# Mutating a minibinder against SarZ

The target was the HTH-type transcriptional regulator SarZ from Glutamicibacter, possibly a single domain of it.

Target sequence: MVCFSLYSASRATNRAYAELLAPWQLTYTQYLVLVVLWNEGSKPVREIGDMLQLDSGTLSPLLRRLESKDYIQRQRSESDTRVVNVVLTQQGTELRNDLAHIPEQIACGTGLPDIESAKALVNSLHLITETMQTLPLADRQIPTAPMNVHP

Starting binder sequence: GLKEFIEYYKKLVRKNSKKISVKDQFILFLALAIIEKTGDPKKGLEIVKKVLKELKLSPATKRIFYSMLAALKLLVKEEEKNQ

Folding the sequences together gives this model.
């Protein structure tokens, strides 16, 4: 039941974020980009993709929408014009205050009974993520049927 | 009492949201939610001690948790006085 539990928790969490972000017309993934920038400042597009595990096909349209809302700007690096940095605008920086209730609502919504339970859950989720990402799907051996199996 | 404690620290975290990482905000609000659910300042005191011992926190976040610790110690004394 572990995989179904992950699916169910993810669906419920995504629904909660969608409801909380709807007044600002933001998706959860758009919010995660903003969180990275609020916490760490200006970042190259590639680093944002790596941190959020998003490919360029997903990330590029997402950044265009954030830029069209005037929450970010994309700027070429002066030191290396092949590097595009994502920078918060003043409006994007101020948005942090408008969304300050989101960490509170999500924390309350977890229902976790203690800090130890929270730590154990995060560790288990990290392990599942790492193990599934390194599963050797491309090099999977062709199974052989047991010669003596009977119906 | 404990209800006023919870509301005070929730407001403090929201007011200082630009000075606290989103990760540390989540930790603060999670701790407050757990404390509120217990309804017991003694359990709240233990929760804050455990967070300070076991989690990596910015100096700004640590100062808030130490403030919470001091406030909870006073609430525990008040509760014992009223037994």
């Amino acid at each position: 039941m572990v995989c179904f539990s992950l699916y169910s928790a993810s669906r419920a969490t995504n629904r909660a974020y969608a409801e909380l972000l709807a007044p600002w017309q933001l998706t959860y993934t758009q919010y995660l980009v903003l969180v990275v920038l609020w916490n760490e400042g200006s970042k190259p597009v590639r680093e944002i993709g790596d941190m959020l595990q998003l490919d360029s096909g997903t990330l590029s349209p997402l950044l265009r929408r954030l830029e069209s809302k005037d929450y970010i700007q994309r700027q070429r690096s002066e030191s290396d014009t092949r590097v595009v940095n994502v920078v918060l605008t003043q409006q994007g920086t101020e948005l942090r205050n408008d969304l300050a209730h989101i960490p509170e609502q999500i924390a309350c919504g977890t229902g976790l009974p203690d800090i130890e339970s929270a730590k154990a859950l995060v560790n288990s989720l990290h392990l599942i993520t790492e193990t599934m990402q390194t599963l050797p799907l491309a090099d999977r051996q062709i199974p052989t049927a047991p010669m003596n199996v009977h119906p | 009492g404990l209800k006023e404690f919870i509301e005070y620290y929730k407001k403090l975290v929201r007011k200082n949201s630009k000075k606290i990482s989103v990760k540390d905000q989540f930790i603060l609000f999670l701790a407050l939610a757990i404390i509120e659910k217990t309804g017991d300042p003694k359990k709240g005191l233990e929760i804050v001690k455990k967070v300070l011992k076991e989690l990596k926190l910015s100096p700004a976040t640590k100062r808030i948790f130490y403030s919470m610790l001091a406030a909870l110690k006073l609430l525990v004394k008040e509760e014992e006085k009223n037994q």

Nothing was measured in a lab: all structures were predicted, and each effect was judged by a computed interface score.

## Step 1: Ser17His + Lys18Gln + Lys81Ala

In the binder's helix 1, Ser17 hydrogen-bonded to target Asn97 and made a backbone hydrogen bond with target Arg96, while Lys18 rested against Asn97. Lys81, in helix 4, had no lasting contact.

The variant was predicted to bind better and became the working design. His17 lay against target Arg96, Asn97 and Ala100, and both it and Gln18 hydrogen-bonded to Asn97. Broader coverage of this polar patch may have outweighed the loss of binder Lys50's salt bridge to target Glu116.

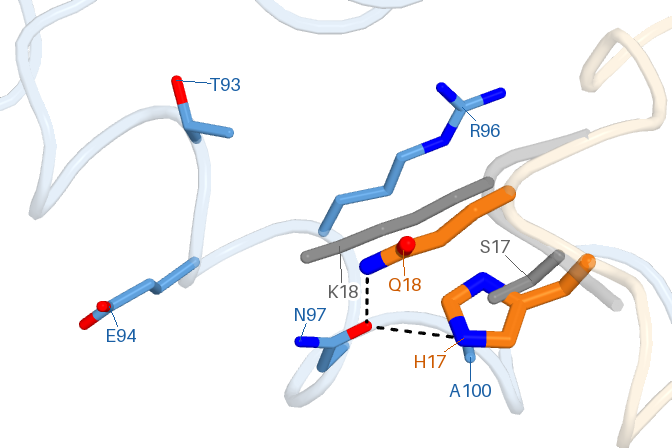
Ser17His and Lys18Gln near target Arg96, Asn97 and Ala100, with old side chains gray, new ones orange and target residues blue. Throughout, dashed lines are the polar contacts of just the one model drawn; a bond that most other predictions lack is treated as absent in the text.

## Step 2: Val22Met + Phe26Tyr + Ala33Arg

All three positions lay in helix 2. Val22 touched target Val35 and made a backbone hydrogen bond with Asn39. Phe26 sat against target Ile106, Ala107 and Thr110, and Ala33 grazed target Cys108.

A large predicted loss ruled the set out. The binder could not be placed reliably, so its new contacts were unknown. Each mutation added bulk, which may have crowded this largely nonpolar surface.

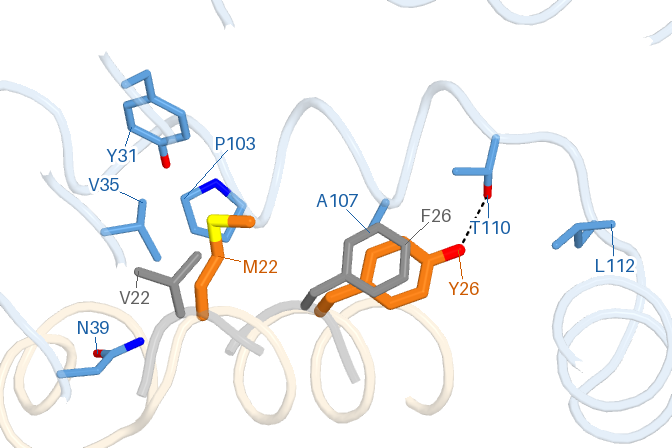
Val22Met and Phe26Tyr with target Val35, Asn39, Ala107 and Thr110.

## Step 3: Lys50Gln + Val51Ala + Leu55Phe

In helix 3, Lys50 leaned on target Glu116 and Val51 on target Ile115. Leu55, in the following loop, touched target Lys119.

This was a better predicted binder, and all three mutations were carried forward. Gln50, Ala51 and Phe55 all met target Ile115, as did binder Glu54, which also gained a backbone hydrogen bond with target Lys119. Burying Ile115's hydrophobic side chain more fully was a plausible reason.

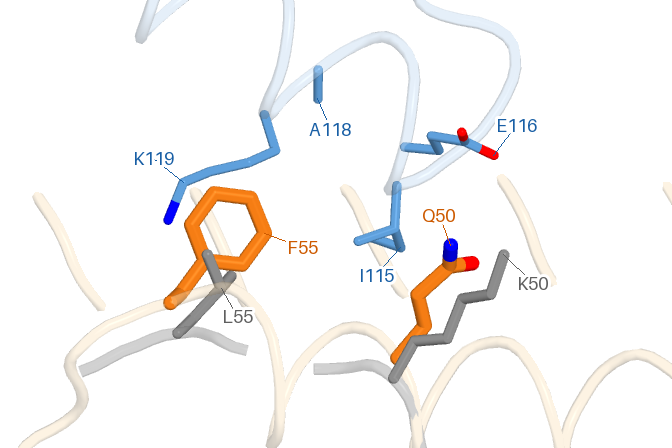
Leu55Phe and Lys50Gln around target Ile115, Glu116 and Lys119.

## Step 4: Gln25Pro + Phe26Met + Ile34Val + Gln50Glu

Gln25 lay against target Pro103, Phe26 against target Ile106, Ala107 and Thr110, and Ile34 against target Pro113 and Asp114. Gln50 touched target Ile115.

The combination was predicted to impair binding severely and was dropped. No dependable complex emerged. Proline could have distorted helix 2, and Glu50 could have repelled target Glu116, but neither effect was isolated.

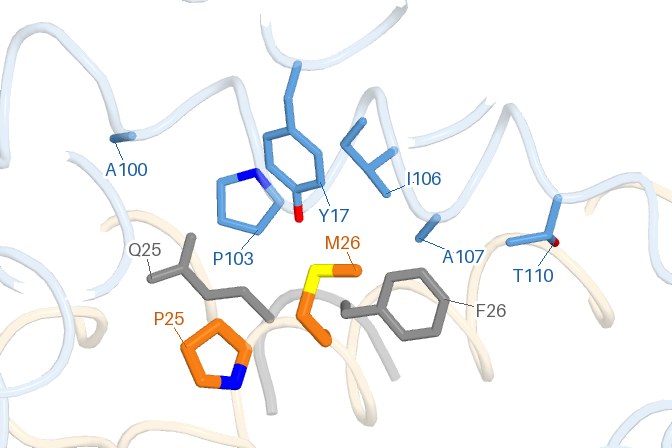
Phe26Met and Gln25Pro beside target Pro103, Ile106, Ala107 and Thr110.

## Step 5: Arg14Lys + Phe26Tyr + Gln50Arg + Phe55Leu

Arg14, in helix 1, formed a salt bridge with target Glu104. Phe26 covered target Ile106, Ala107 and Thr110, while Gln50 and Phe55 touched target Ile115.

By the score, the variant was far inferior, and the working design stood. Lys14, Tyr26 and Leu55 kept their predecessors' contacts, and new salt bridges joined Arg50 to target Glu116 and binder Lys10 to target Glu104. However, binder positions 50, 51 and 54 left target Ile115, and binder Leu30 left target Leu112. The added charge pairs apparently could not replace that nonpolar packing.

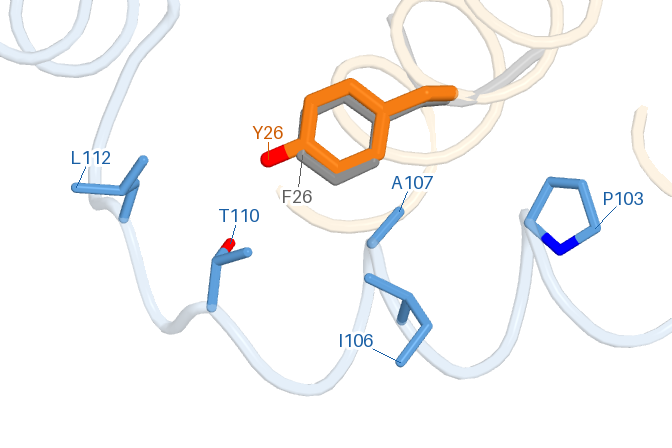
Phe26Tyr among target Ile106, Ala107 and Thr110.

## Step 6: Arg14Leu + Ala31Arg + Ile34Leu

Arg14 paired with target Glu104. In helix 2, Ala31 just reached target Ile115, and Ile34 rested on the target loop at Pro113 and Asp114.

Predicted binding was much worse, so nothing was kept. The binder's placement was too uncertain to read contacts. Leucine could not form the salt bridge, and Arg31 may have forced a large charged group against hydrophobic Ile115.

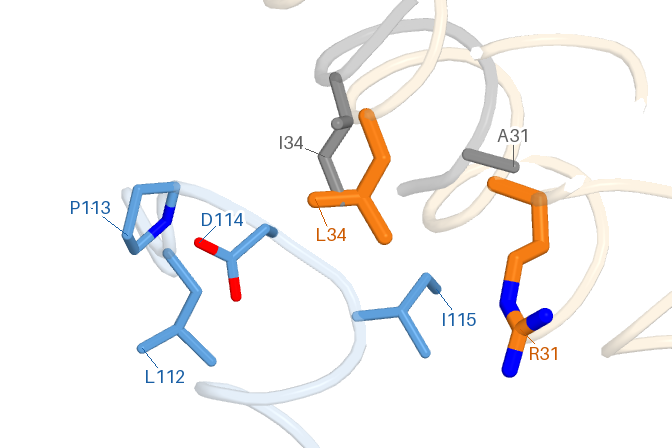
Ile34Leu and Ala31Arg near target Pro113, Asp114 and Ile115.

## Step 7: Ala33Thr + Lys37Arg + Ile47Ser + Glu54Tyr

Ala33 and Lys37, in helix 2, had no persistent target contact. In helix 3, Ile47 touched target Ile115, while Glu54 lay against target Ile115 and Lys119 and made a backbone hydrogen bond with the latter.

These mutations were together predicted to improve binding and entered the working design. Thr33 reached target Cys108, Arg37 brushed target Gly111 and Leu112, and Tyr54 lay against target Glu116 and Lys119. Ser47 only skimmed target Ile115, and binder Ala51 lost touch with it. Replacing an acid near Glu116 with a ring may have helped, as may the added contact at Cys108.

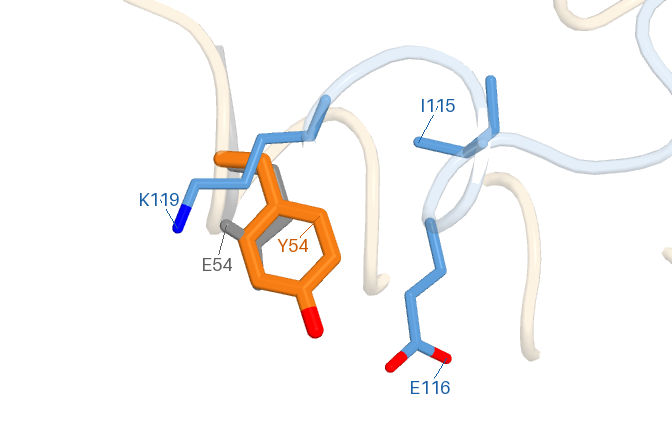
Glu54Tyr beside target Ile115, Glu116 and Lys119.

## Step 8: His17Phe + Gln25Met + Arg37Phe + Tyr54Phe

His17 hydrogen-bonded to target Arg96 and Asn97 and touched Ala100. Gln25 met target Pro103, Arg37 skirted target Gly111 and Leu112, and Tyr54 rested on target Glu116 and Lys119.

The result was a much poorer predicted binder and was set aside. Phe17 stayed against target Arg96 and Asn97 but lost the hydrogen bond to Asn97. Met25 shifted to target Ala100, Phe37 found no stable partner, and Phe54 kept tyrosine's contacts. Stripping polar groups from partly polar surroundings probably contributed.

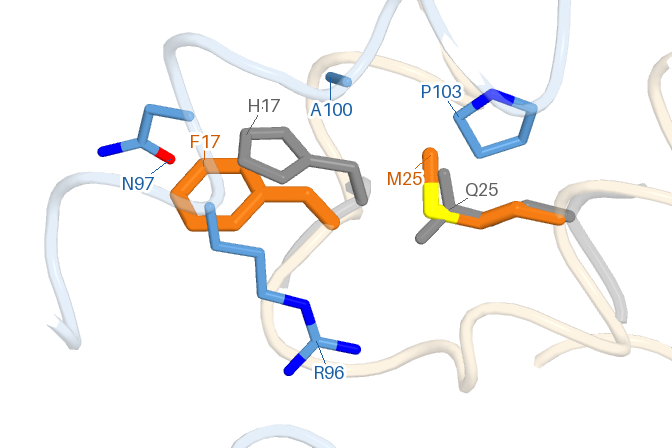
His17Phe and Gln25Met with target Arg96, Asn97, Ala100 and Pro103.

## Step 9: Thr38Gln + Glu46Lys + Lys49Gln + Leu57Tyr

Thr38 lay in helix 2, Glu46 and Lys49 in helix 3, and Leu57 in the loop beyond. None touched the target consistently.

The set brought a predicted gain and was adopted. The new side chains also stayed off the target. Elsewhere, binder Ala51 regained target Ile115, and binder Val22 lost its backbone hydrogen bond with target Asn39. These contacts did not readily explain the gain, which may have been indirect.

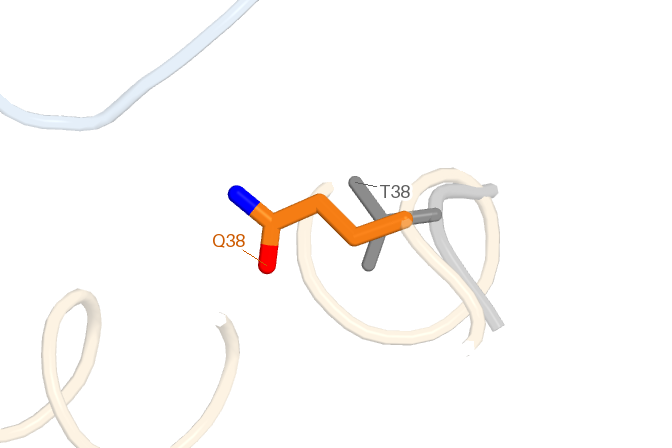
Thr38Gln, with no target residue near enough to be drawn.

## Step 10: Val22Tyr + Phe29Tyr + Ala31Leu + Tyr54Ala

Val22 touched target Val35, Phe29 lay against target Glu104, and Ala31 grazed target Ile115. Tyr54 spanned target Ile115, Glu116 and Lys119.

The variant was predicted to bind worse and was not retained. Tyr22 hydrogen-bonded to target Tyr17 and touched target Tyr31, Val35 and Pro103. Tyr29 added target Pro103, and Leu31 settled against target Ile115. Ala54, however, kept only its backbone hydrogen bond with target Lys119, while binder Thr33 left target Cys108 and Gln50 left Ile115. Losing that packing may have outweighed the additions.

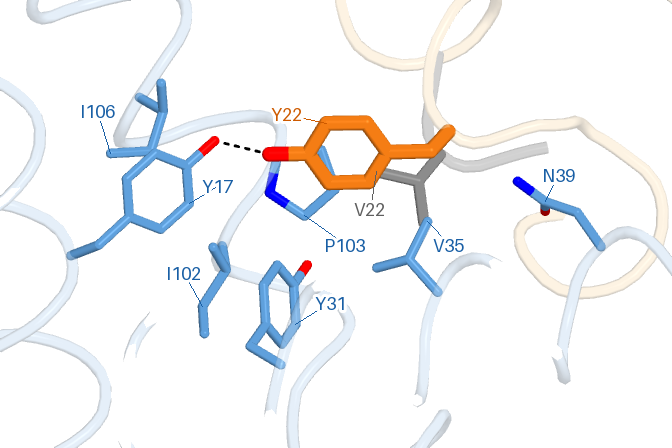
Val22Tyr among target Tyr17, Tyr31, Val35 and Pro103.

## Step 11: Phe29Leu + Leu30Phe + Tyr54His

In helix 2, Phe29 rested on target Glu104 and Leu30 on target Leu112. Tyr54 covered target Ile115, Glu116 and Lys119.

A large predicted loss left the working design unchanged. Leu29 touched target Pro103 and Glu104, and Phe30 reached target Thr110, Leu112, Ile115 and Ala118. His54 hydrogen-bonded to target Glu116 but lost Ile115, and binder Thr33 parted from target Cys108. With so much contact gained, the reason was unclear, although the larger Phe30 might have displaced helix 2.

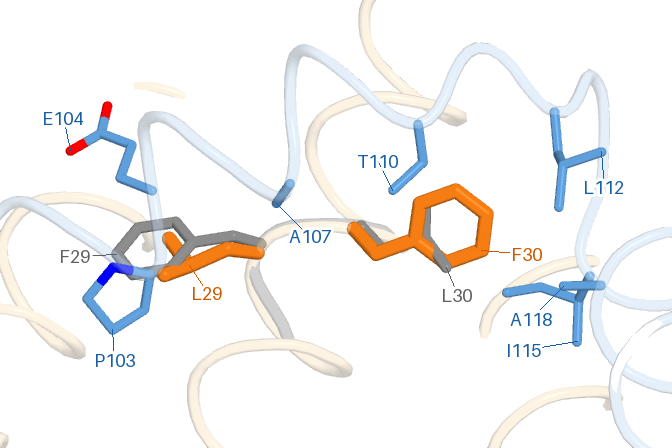
Leu30Phe and Phe29Leu near target Pro103, Glu104, Leu112 and Ile115.

## Step 12: Ile20Gln + Phe26Arg + Arg37Lys + Phe55Met

Ile20, in the loop after helix 1, made a backbone hydrogen bond with target Arg96. Phe26 occupied the patch at target Ile106, Ala107 and Thr110. Arg37 now hydrogen-bonded to the backbone of target Leu112, and Phe55 touched target Lys119.

The mutations were predicted to impair binding greatly and were discarded. No trustworthy arrangement was found. Burying arginine's charge in Phe26's mostly nonpolar site was a likely cost.

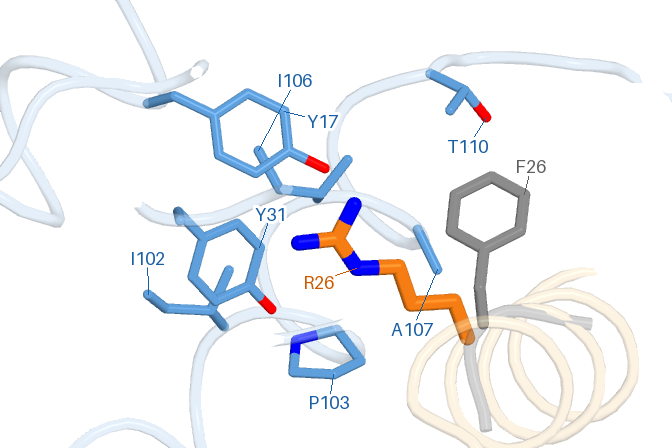
Phe26Arg near target Ile106, Ala107 and Thr110, with the variant overlaid on the earlier design's pose.

## Step 13: Gln18Glu + Ile34Thr + Ser47Lys + Tyr54Phe

Gln18 hydrogen-bonded to target Asn97, and Ile34 lay across target Pro113, Asp114 and Ile115. Ser47 skimmed target Ile115, while Tyr54 met it along with Glu116 and Lys119.

This design was far inferior by the score and went no further. Glu18 traded the bond to target Asn97 for a backbone hydrogen bond with Arg96. Lys47 formed a salt bridge with target Asp114, and Phe54 preserved tyrosine's contacts. Thr34 and binder Gln50 lost target Ile115, though binder Leu30, Ala31 and Phe55 gained it. These mixed changes left the size of the loss unexplained.

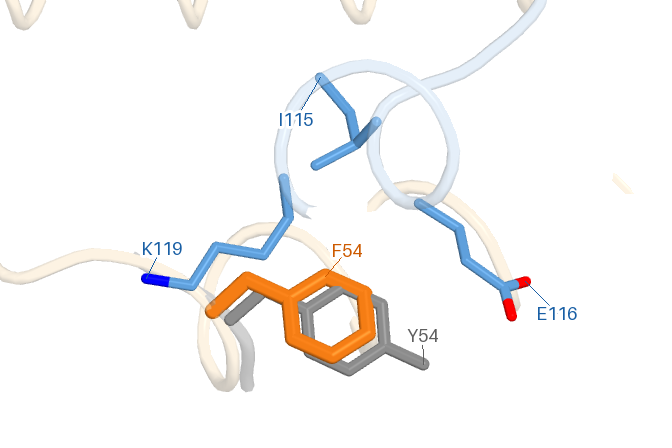
Tyr54Phe against target Ile115, Glu116 and Lys119.

## Step 14: Val22Tyr + Gln50Ser + Tyr54Asp

Val22 sat against target Val35 and Gln50 against target Ile115. Tyr54 lay over target Ile115, Glu116 and Lys119.

The variant was a poorer predicted binder, so the working design remained. Tyr22 again bonded to target Tyr17 and touched target Tyr31, Val35 and Pro103. Ser50 kept target Ile115 and hydrogen-bonded to Glu116. Asp54 touched only target Lys119, and binder Ile20 lost its bond with target Arg96. A short acid near Glu116 probably substituted poorly for the ring, though Tyr22 could also have been responsible.

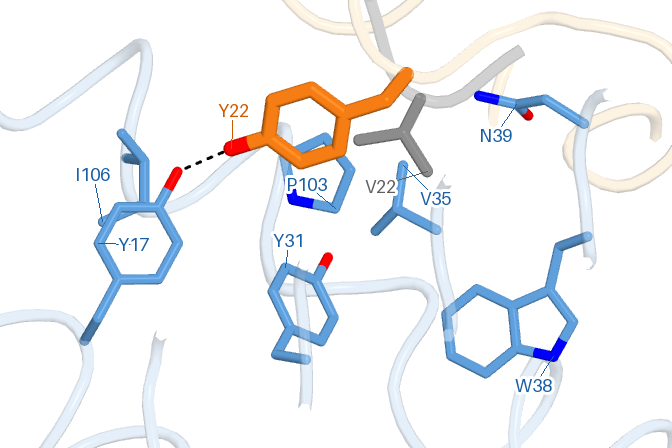
Val22Tyr with target Tyr17, Tyr31, Val35 and Pro103.

## Step 15: Lys10Arg + Phe26Tyr + Arg37Glu + Phe55Ile

Lys10, in helix 1, just reached target Glu104, and Phe26 covered target Ile106, Ala107 and Thr110. Arg37 bonded to target Leu112's backbone, and Phe55 leaned on target Lys119.

The set was predicted to bind far worse and was rejected. The model gave no credible binding position. Glutamate could not donate arginine's hydrogen bond, and Tyr26's hydroxyl may have suited its nonpolar surroundings poorly.

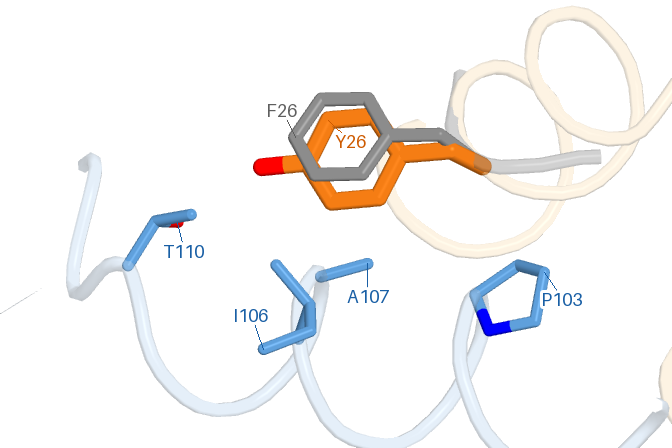
Phe26Tyr near target Ile106, Ala107 and Thr110, with the variant superimposed on the earlier design's pose.

## Step 16: Gln25Trp + Leu30Gln + Gln50Met

Gln25 touched target Pro103, Leu30 touched target Leu112, and Gln50 touched target Ile115.

The predicted loss was large, and none of the three was kept. Trp25 covered target Ala100 and Pro103, and Met50 met target Ile115 and Glu116. Gln30 exchanged target Leu112 for a hydrogen bond to Thr110. Binder Phe26 slid from target Thr110 toward Pro103, and binder Arg37 and Tyr54 lost their hydrogen bonds while His17 and Val22 gained backbone ones. Bulk at position 25 or polarity at 30 may have unseated helix 2.

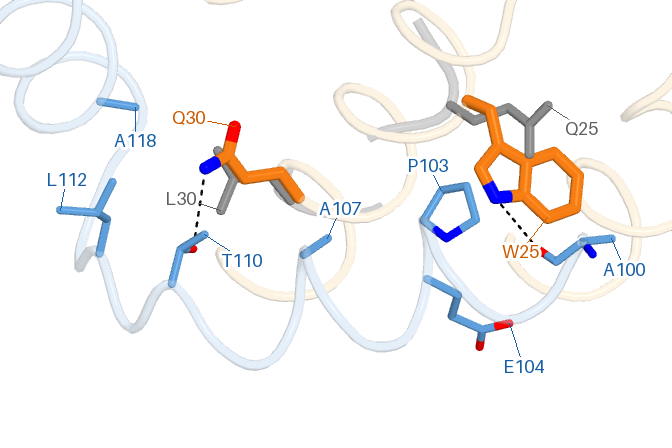
Leu30Gln and Gln25Trp among target Ala100, Pro103, Thr110 and Leu112.

## Step 17: Arg14Tyr + His17Tyr + Ala51Arg

Arg14 held its salt bridge with target Glu104. His17 lay against target Arg96, Asn97 and Ala100, hydrogen-bonding to Asn97, and Ala51 touched target Ile115.

Predicted binding fell sharply, and the working design was retained. The complex was too uncertain to assign contacts. Removing the charge opposite target Glu104 and adding a bulky one beside Ile115 were both plausible causes.

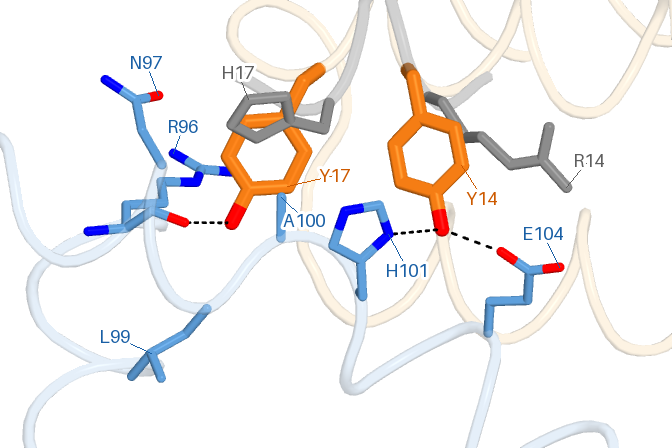
His17Tyr and Arg14Tyr near target Arg96, Asn97, Ala100 and Glu104.

## The final design

The best design came from step 9 and carried the mutations of steps 1, 3, 7 and 9. It was predicted to bind far better than the start, with a confidently modelled interface.

Final binder sequence: GLKEFIEYYKKLVRKNHQKISVKDQFILFLALTIIERQGDPKKGLKSVQQALKYFKYSPATKRIFYSMLAALKLLVKEEEANQ

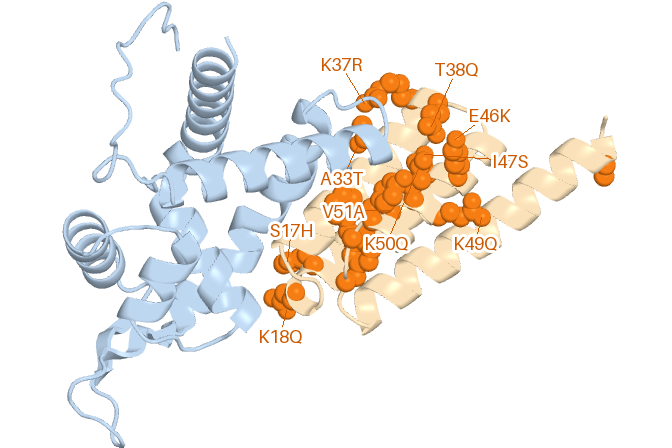
The final complex, with the target pale blue, the binder pale orange and side chains that differ from the start as orange spheres.

## What the predictions favored against SarZ

Because mutations always came in groups, preferences at single positions remained inferences. In binder helix 1, the predictions favored Arg14 opposite target Glu104 and the hydrogen-bonding pair His17 and Gln18 at target Asn97.

Binder helix 2 supplied a mostly nonpolar face: Val22 on target Val35, Phe26 on target Ile106, Ala107 and Thr110, Phe29 on target Glu104, Leu30 on target Leu112, and Ile34 on target Pro113 to Ile115. Polar Gln25, Thr33 and Arg37 met target Pro103, Cys108 and the Leu112 backbone, respectively. Further along, the favored arrangement placed neutral Gln50 and small Ala51 against target Ile115, with aromatic Tyr54 and Phe55 at target Lys119.

Every variant that replaced binder Arg14, Phe26, Ile34 or Tyr54 was a predicted loss, even with similar side chains. The predictions also disfavored sets that put proline in helix 2, enlarged binder positions 22, 25 or 31, or placed arginine beside target Ile115. Extra salt bridges did not rescue such designs as those of steps 5 and 13, and the predictions favored preserving the close nonpolar fit and its flanking hydrogen bonds.